The site on this target, a DUF3892 domain-containing protein from Vagococcus, posed a problem of mixed chemistry. Its strands presented polar side chains beside aromatic and aliphatic ones, so a binder had to cover greasy surface without stranding groups that needed hydrogen bonds. All structures and binding effects described here were computed, and none was measured.

Target sequence: MIQHVTHIRIRNTEKQGTESIIEVLLALGETRPIKTMIEYLGIGGQYYYFNSTSDVTYIESVHPLYKDSYIRSCNYDGVYDNLMSLPHF

Starting minibinder, 91 residues: MSARERLERVERRFRDLPGLGPREGHNAIAVFLDFLLEERESIEDAERYYREVGELYNAYSRTSDPEEKRRILERVREILEEVAEKVRRAQ

This is the structural model for those sequences.
Amino acid sequence: MIQHVTHIRIRNTEKQGTESIIEVLLALGETRPIKTMIEYLGIGGQYYYFNSTSDVTYIESVHPLYKDSYIRSCNYDGVYDNLMSLPHF
Amino acid sequence: MSARERLERVERRFRDLPGLGPREGHNAIAVFLDFLLEERESIEDAERYYREVGELYNAYSRTSDPEEKRRILERVREILEEVAEKVRRAQ
């Protein structure tokens, strides 16, 4: 099942962009920690959100060598990740 | 699950909104957009509805004015009624 993300929760840290996301809210009401999202993505699960132009955008996990894994938009262009424009909770 | 059953779930979310906060309103519009995507080939004029509701979804997210949020939800509800009539007629 594809899971629809509607809100993000940011930790107030020195991390930038989507690396600062610690939790999401799903459209059906469940909150989900980033670790659980990454595990689900790793077994072939899918997440998406509606970007600022209402286009479906899929979410991927990123696994740096010496840093915590995080999520980002699959179409991230290196400048701005539209995932950050979702409402915060 | 049938299109009718999915539609009824969307309608229920909008009926339950009075007295709920803006988070629940935002999610209700999101679920309606999901329905329009899933049923786009079975709904007459689905592309237009998707664009209209998508614009309202973004407007809902941008405003902090409760009155404007209420007006947006009312407009989305009107669109949902049009879509519901089309879905029920086609079933």

The binder met the site mainly through its second and third helices, spanning a surface from the target's His7 and Pro87, past His4 and Thr6, to Phe50 and Ser54. Each mutant was built on and compared with the current lead, the best design up to that point.

## Mutant 1: Ala30 and Gly54

A30I/G54T was a much poorer predicted binder than the starting design, and was dropped. The binder's Ala30, in helix 2, had grazed the target's His4, Thr6 and Phe50, while Gly54, in helix 3, had hydrogen-bonded through its backbone to the target's Ser54. The mutant had no reliable docked position. Both replacements added branched side chains close to the target, so either might have caused crowding.

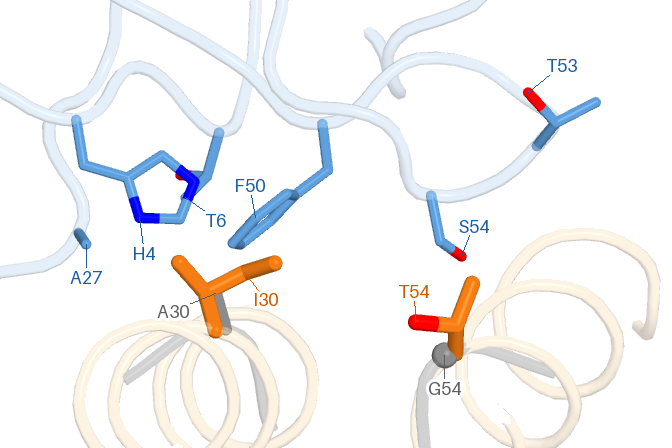
A30I/G54T overlaid on the earlier pose near target His4, Thr6, Phe50 and Ser54, with old side chains gray, new ones orange and target residues blue. Each close-up shows one of several predicted models, with close polar atoms joined by dashes; the text goes by what most predictions agree on, which may be fewer bonds.

## Mutant 2: His26

H26Y was predicted to stabilize the complex greatly, and became the current lead. Like the histidine before it, this helix 2 tyrosine lay against the target's Thr6, His7 and Pro87. With the partners unchanged, the gain probably came from a better fit: tyrosine offers a larger, less polar face, and aromatic rings stack well on proline.

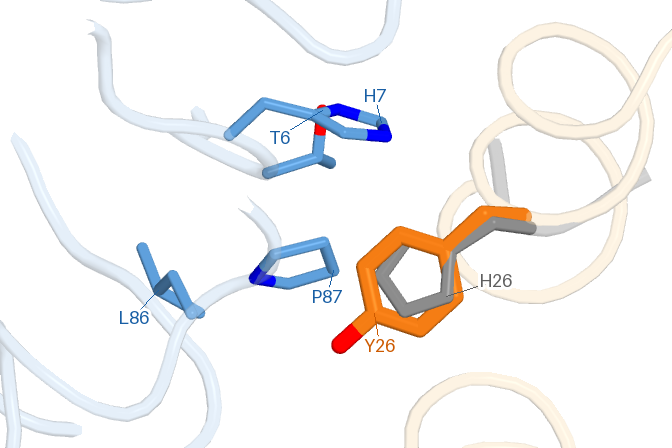
H26Y beside target Thr6, His7, Leu86 and Pro87.

## Mutant 3: Tyr26 and Leu33

Y26L/L33I was a poorer predicted binder and was set aside. The binder's Leu26 still reached the target's His7 and Pro87 but no longer Thr6. Further along helix 2, Ile33 kept leucine's contact with the target's Phe50, though neighboring Asp34 lost its own. A flat ring may cover the patch under position 26 better than leucine, but either replacement could have carried the cost.

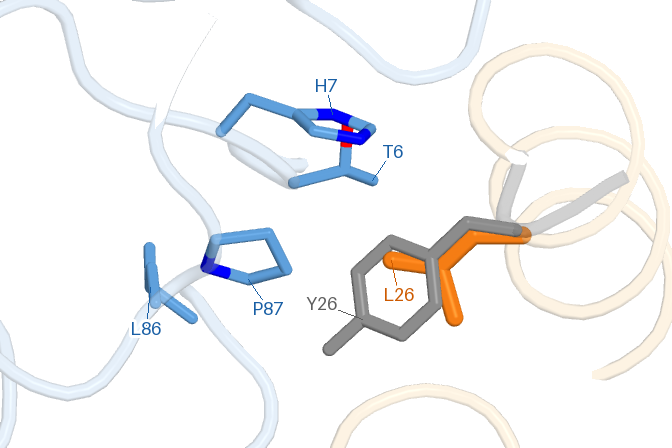
Y26L beside target Thr6, His7, Leu86 and Pro87.

## Mutant 4: Val31 and Asp34

V31R/D34E was predicted to destabilize the complex severely, leaving the lead unchanged. In helix 2, Val31 had brushed the target's Ala27 and Leu28, and Asp34 had hydrogen-bonded to its His4 and Tyr48 while resting against His4 and Phe50. No dependable binding mode remained. Glutamate's extra carbon may have misplaced the carboxylate, or arginine may have suited the nonpolar neighbors badly.

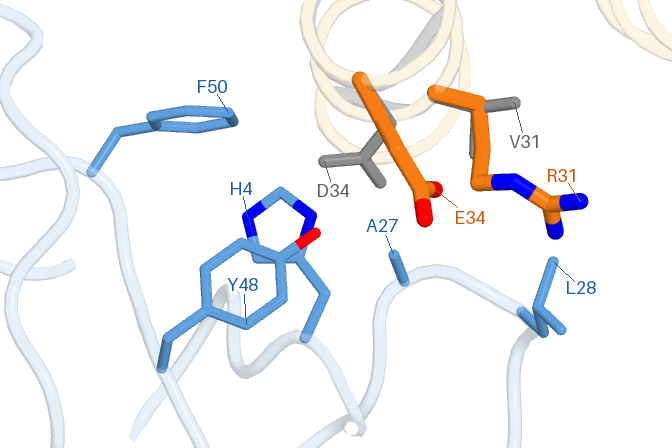
V31R/D34E overlaid on the earlier pose near target His4, Ala27, Leu28, Tyr48 and Phe50.

## Mutant 5: Val76

V76A left predicted binding essentially unchanged and was not kept at this point. Neither valine nor alanine at this helix 4 position made lasting contact with the target, so trimming the side chain removed nothing from the interface.

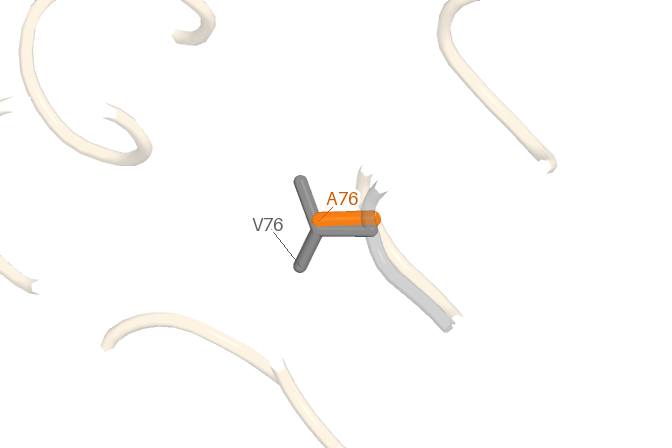
V76A, with no target residue near enough to draw.

## Mutant 6: Ala30

A30L made a much poorer predicted binder and was discarded. The binder's alanine had lightly touched the target's His4, Thr6, Ala27 and Phe50, whereas the leucine mutant could not be placed with confidence. As a lone replacement, this was informative: those light contacts apparently marked a tight space that a methyl group already filled.

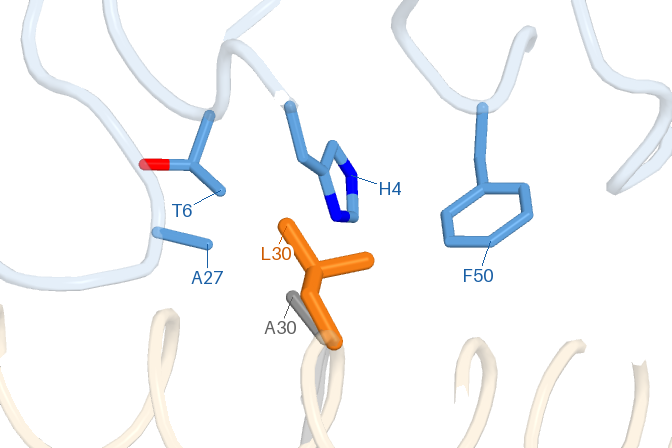
A30L overlaid on the earlier pose among target His4, Thr6, Ala27 and Phe50.

## Mutant 7: Glu81

E81R was about as good a predicted binder as the current lead, which stayed in place. This charge reversal lay in helix 4, where neither side chain engaged the target. The binder's distant Arg13 lost its hydrogen bond to the backbone of target Ala27, hinting that this bond mattered little.

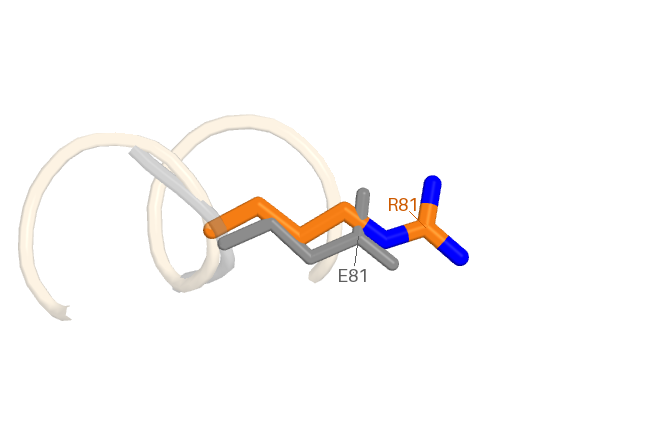
E81R, with no target residue close enough to show.

## Mutant 8: Asn27 and Ala30

N27G/A30W was predicted to destabilize the complex greatly and went no further. The binder's Asn27, in helix 2, had nestled against the target's Thr6 and Ala27, hydrogen-bonding to the former and to the latter's backbone. The mutant found no convincing pose. Glycine removed the amide and tends to loosen helices, but tryptophan in the cramped space at position 30 might have been enough by itself.

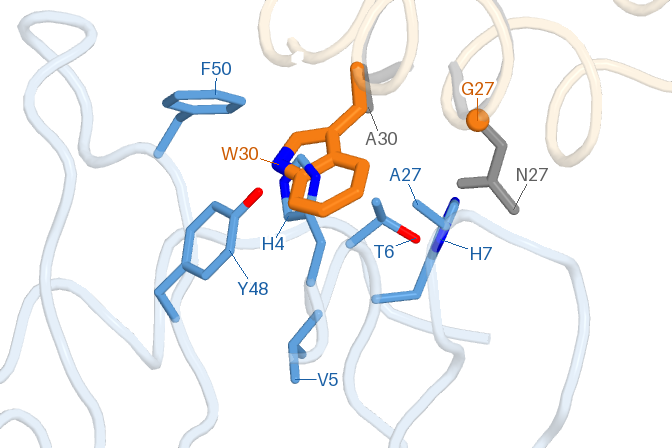
N27G/A30W overlaid on the earlier pose near target His4, Thr6, His7, Ala27 and Phe50.

## Mutant 9: Leu37 and Tyr57

L37K/Y57K was a far poorer predicted binder and was rejected. The binder's Leu37, in helix 2, had skimmed the target's Phe50 and Val56, and Tyr57, in helix 3, had leaned on Phe50. With both lysines, the docking became uncertain. Burying charges beside a hydrophobic patch means stripping away their water, a plausible penalty for either replacement.

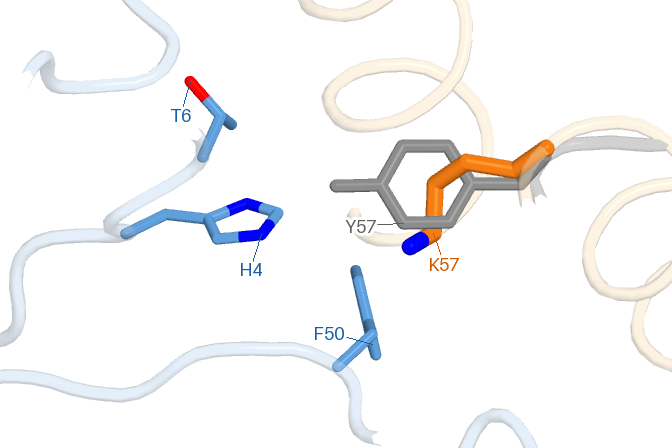
Y57K overlaid on the earlier pose near target His4, Thr6 and Phe50.

## Mutant 10: Ala30 and Gly54

A30N/G54Y was predicted to destabilize the complex strongly, so the current lead stood. Alanine's light contacts around the target's Thr6 and glycine's slight touch on its Ser54 gave way to no well-defined interface. Asparagine is polar but still larger than alanine, and tyrosine put a ring where there had been only hydrogen. Crowding at either position could explain the result.

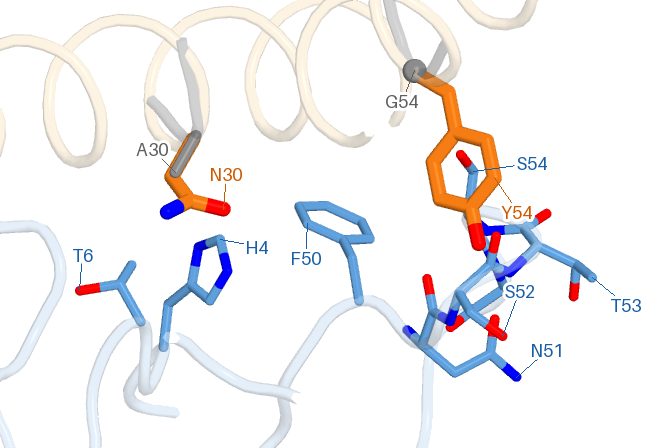
A30N/G54Y overlaid on the earlier pose near target His4, Thr6, Phe50, Ser52 and Ser54.

## Mutant 11: Arg23

R23Q was a much poorer predicted binder and was not retained. The binder's Arg23, in helix 2, had lain across the target's His7, Leu25 and Phe89, despite the nearby positive charge of target Arg9. Glutamine would have removed that repulsion, yet no trustworthy pose emerged. Packing probably mattered more here, with the amide a poor substitute for arginine's broad, flat guanidinium group.

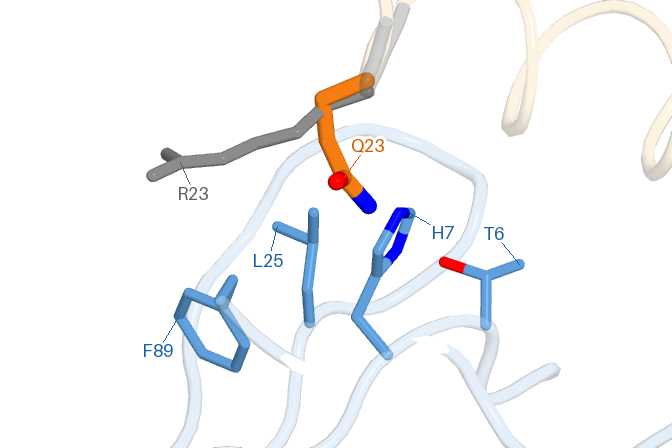
R23Q overlaid on the earlier pose near target His7, Leu25 and Phe89.

## Mutant 12: Ala30

A30P was predicted to destabilize the complex severely and was abandoned. The binder lost its defined position over the target's His4, Thr6, Ala27 and Phe50. Proline is bulkier than alanine and lacks the backbone NH that a helix needs, so it may also have distorted helix 2.

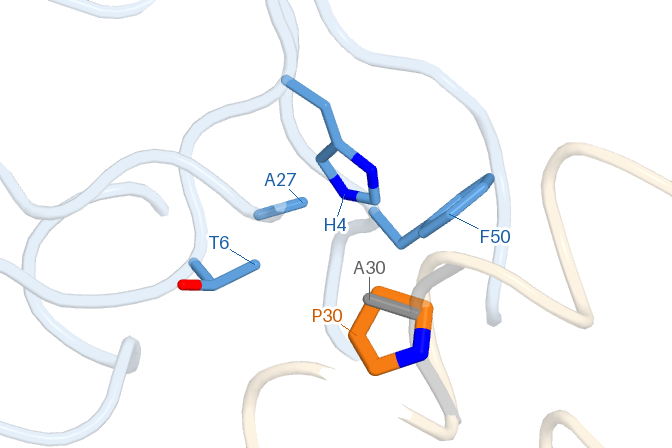
A30P overlaid on the earlier pose among target His4, Thr6, Ala27 and Phe50.

## Mutant 13: Ala30 and Tyr57

A30V/Y57K was a far poorer predicted binder, and the lead was unchanged. Both original binder residues had touched the target's Phe50, and the mutant had no secure placement. Even valine may have been too large at position 30, although the lysine beside Phe50 was an equally plausible cause.

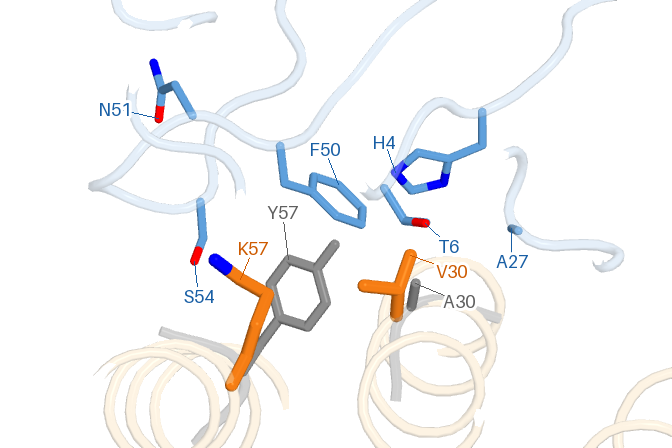
A30V/Y57K with target His4, Thr6, Ala27, Phe50 and Ser54.

## Mutant 14: Arg13 and Val76

R13M/V76A was a better predicted binder and became the current lead, with Tyr26 retained. In helix 1, Arg13 had hydrogen-bonded to the backbone of target Ala27 and pressed against Leu28. Met13 only grazed those residues, but the binder's own Arg9 now rested on Leu28. Because V76A had been neutral alone and still made no target contact, R13M was the likelier source of the gain. An uncharged side chain may have suited this nonpolar loop, though the contacts did not clearly explain the improvement.

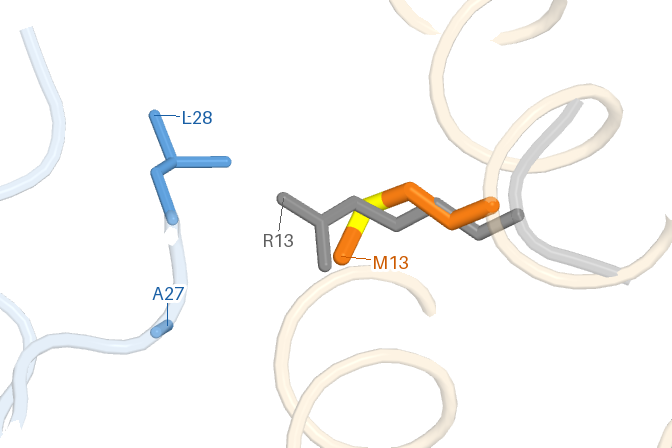
R13M beside target Ala27 and Leu28.

## Mutant 15: Arg9 and Asp34

R9V/D34H was predicted to destabilize the complex greatly and was dropped. The binder's Arg9, in helix 1, had covered the target's Leu28, and Asp34 had bonded to its His4 and Tyr48. The mutant could not be docked reliably. Histidine lacks aspartate's negative charge and compact shape, while valine may have been too short to reach Leu28; their effects could not be separated.

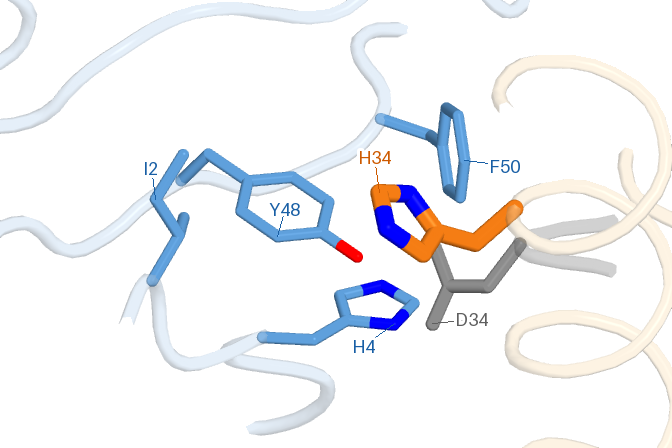
D34H with target Ile2, His4, Tyr48 and Phe50.

## Mutant 16: Arg23 and Tyr50

R23H/Y50Q made no appreciable difference to predicted binding and was not adopted. The binder's His23 kept arginine's packing on the target's His7, Leu25 and Phe89, added a hydrogen bond to His7, and avoided the like-charge pairing with target Arg9. In helix 3, Gln50 gave up tyrosine's hydrogen bond to the backbone of target Ser54. Meanwhile, binder Leu37 settled onto target Phe50, and binder Asn58 stopped packing against target Ser52. A flat imidazole apparently could stand in for guanidinium, though gains and losses may have cancelled.

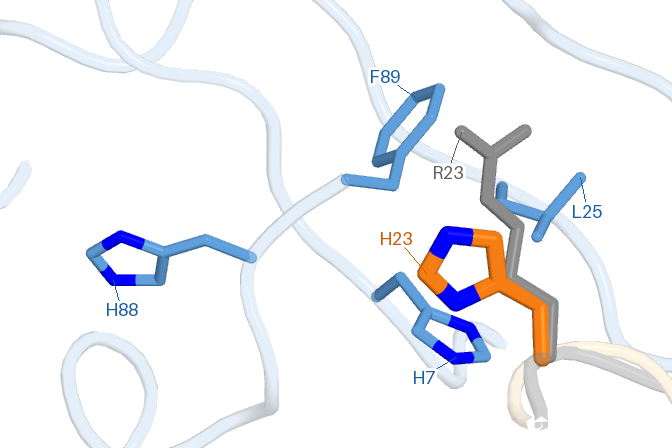
R23H beside target His7, Leu25, His88 and Phe89.

## Mutant 17: Asp34 and Leu37

D34Y/L37V was a much poorer predicted binder and was discarded, having no credible pose. Tyrosine replaced the small carboxylate that had bonded to the target's His4 and Tyr48, and valine shortened a side chain that had only skimmed its Phe50 and Val56. Losing aspartate seemed the likelier cause, although it was never replaced alone.

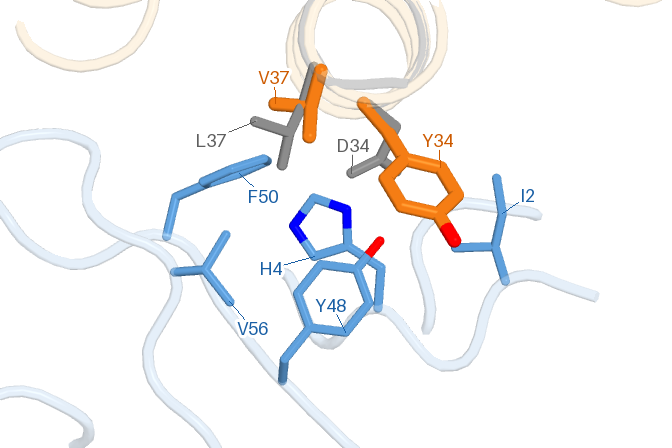
D34Y/L37V overlaid on the earlier pose near target His4, Tyr48, Phe50 and Val56.

## Mutant 18: Leu17 and Tyr57

L17I/Y57L was predicted to stabilize the complex, and both replacements joined the current lead. Position 17, in a binder loop, made no persistent target contact with either side chain. Leu57 sat against the target's Phe50, as tyrosine had. Leucine may have fitted that ring more snugly while staying nonpolar, unlike the earlier lysine, but an indirect contribution from Ile17 remained possible.

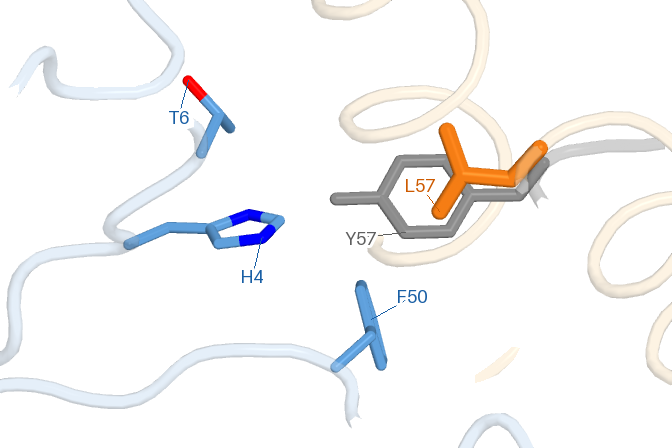
Y57L beside target His4, Thr6 and Phe50.

## Mutant 19: Arg23 and Gly54

R23K/G54D was a far poorer predicted binder and was not kept. The binder's Lys23 retained contact with the target's His7 and Leu25 and also reached Phe89. Asp54 hydrogen-bonded to target Ser54, which glycine had only brushed, and binder Asn27 gained a bond to the backbone of target Leu26. However, binder Leu57 left target Phe50, and binder Asn58 lost its bond to the backbone of target Ser52. A side chain at position 54 may have pushed helix 3 away, though lysine's lack of a flat end could also have contributed.

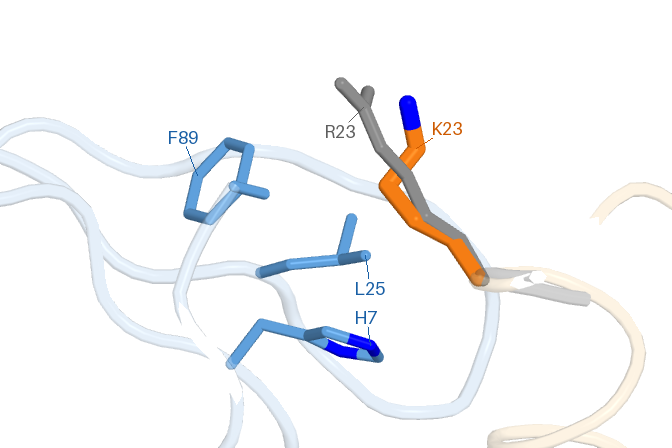
R23K beside target His7, Leu25 and Phe89.

## The final design and the site's preferences

The best design overall was mutant 18, carrying R13M/L17I/H26Y/Y57L/V76A. It was a much better predicted binder than the starting design, with a confidently modelled interface.

Final sequence: MSARERLERVERMFRDIPGLGPREGYNAIAVFLDFLLEERESIEDAERYYREVGELLNAYSRTSDPEEKRRILERAREILEEVAEKVRRAQ

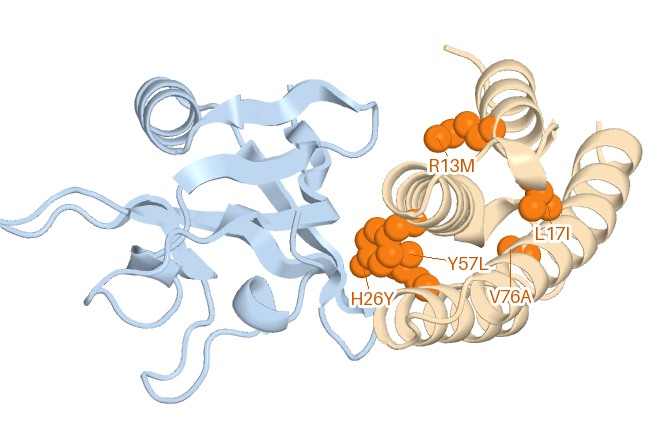
The final complex, with the target pale blue, the binder pale orange and side chains differing from the start as orange spheres.

The predictions favored an interface carried by helix 2 and supported by helix 3. The clearest gain came from tyrosine at binder position 26, over the target's Thr6, His7 and Pro87. Position 23 seemed to need a broad, flat group, arginine or possibly histidine, against target His7 and Leu25. Nonpolar side chains were favored around target Phe50, with leucines at binder positions 33 and 57, while binder Val31 covered target Ala27 and methionine appeared preferable to arginine at position 13.

The polar contacts that persisted joined binder Asn27 to target Thr6 and Ala27, binder Asp34 to target His4 and Tyr48, and binder Tyr50 and Asn58 to the backbone of target Ser54 and Ser52, respectively. Every mutant lacking Asp34 was a much poorer predicted binder, although each carried a second replacement.

Above all, the predictions argued against anything larger than alanine at binder position 30, and against glutamine at 23. With less certainty, since these replacements came only in pairs, they favored keeping glycine at 54 and keeping lysine away from the target's Phe50.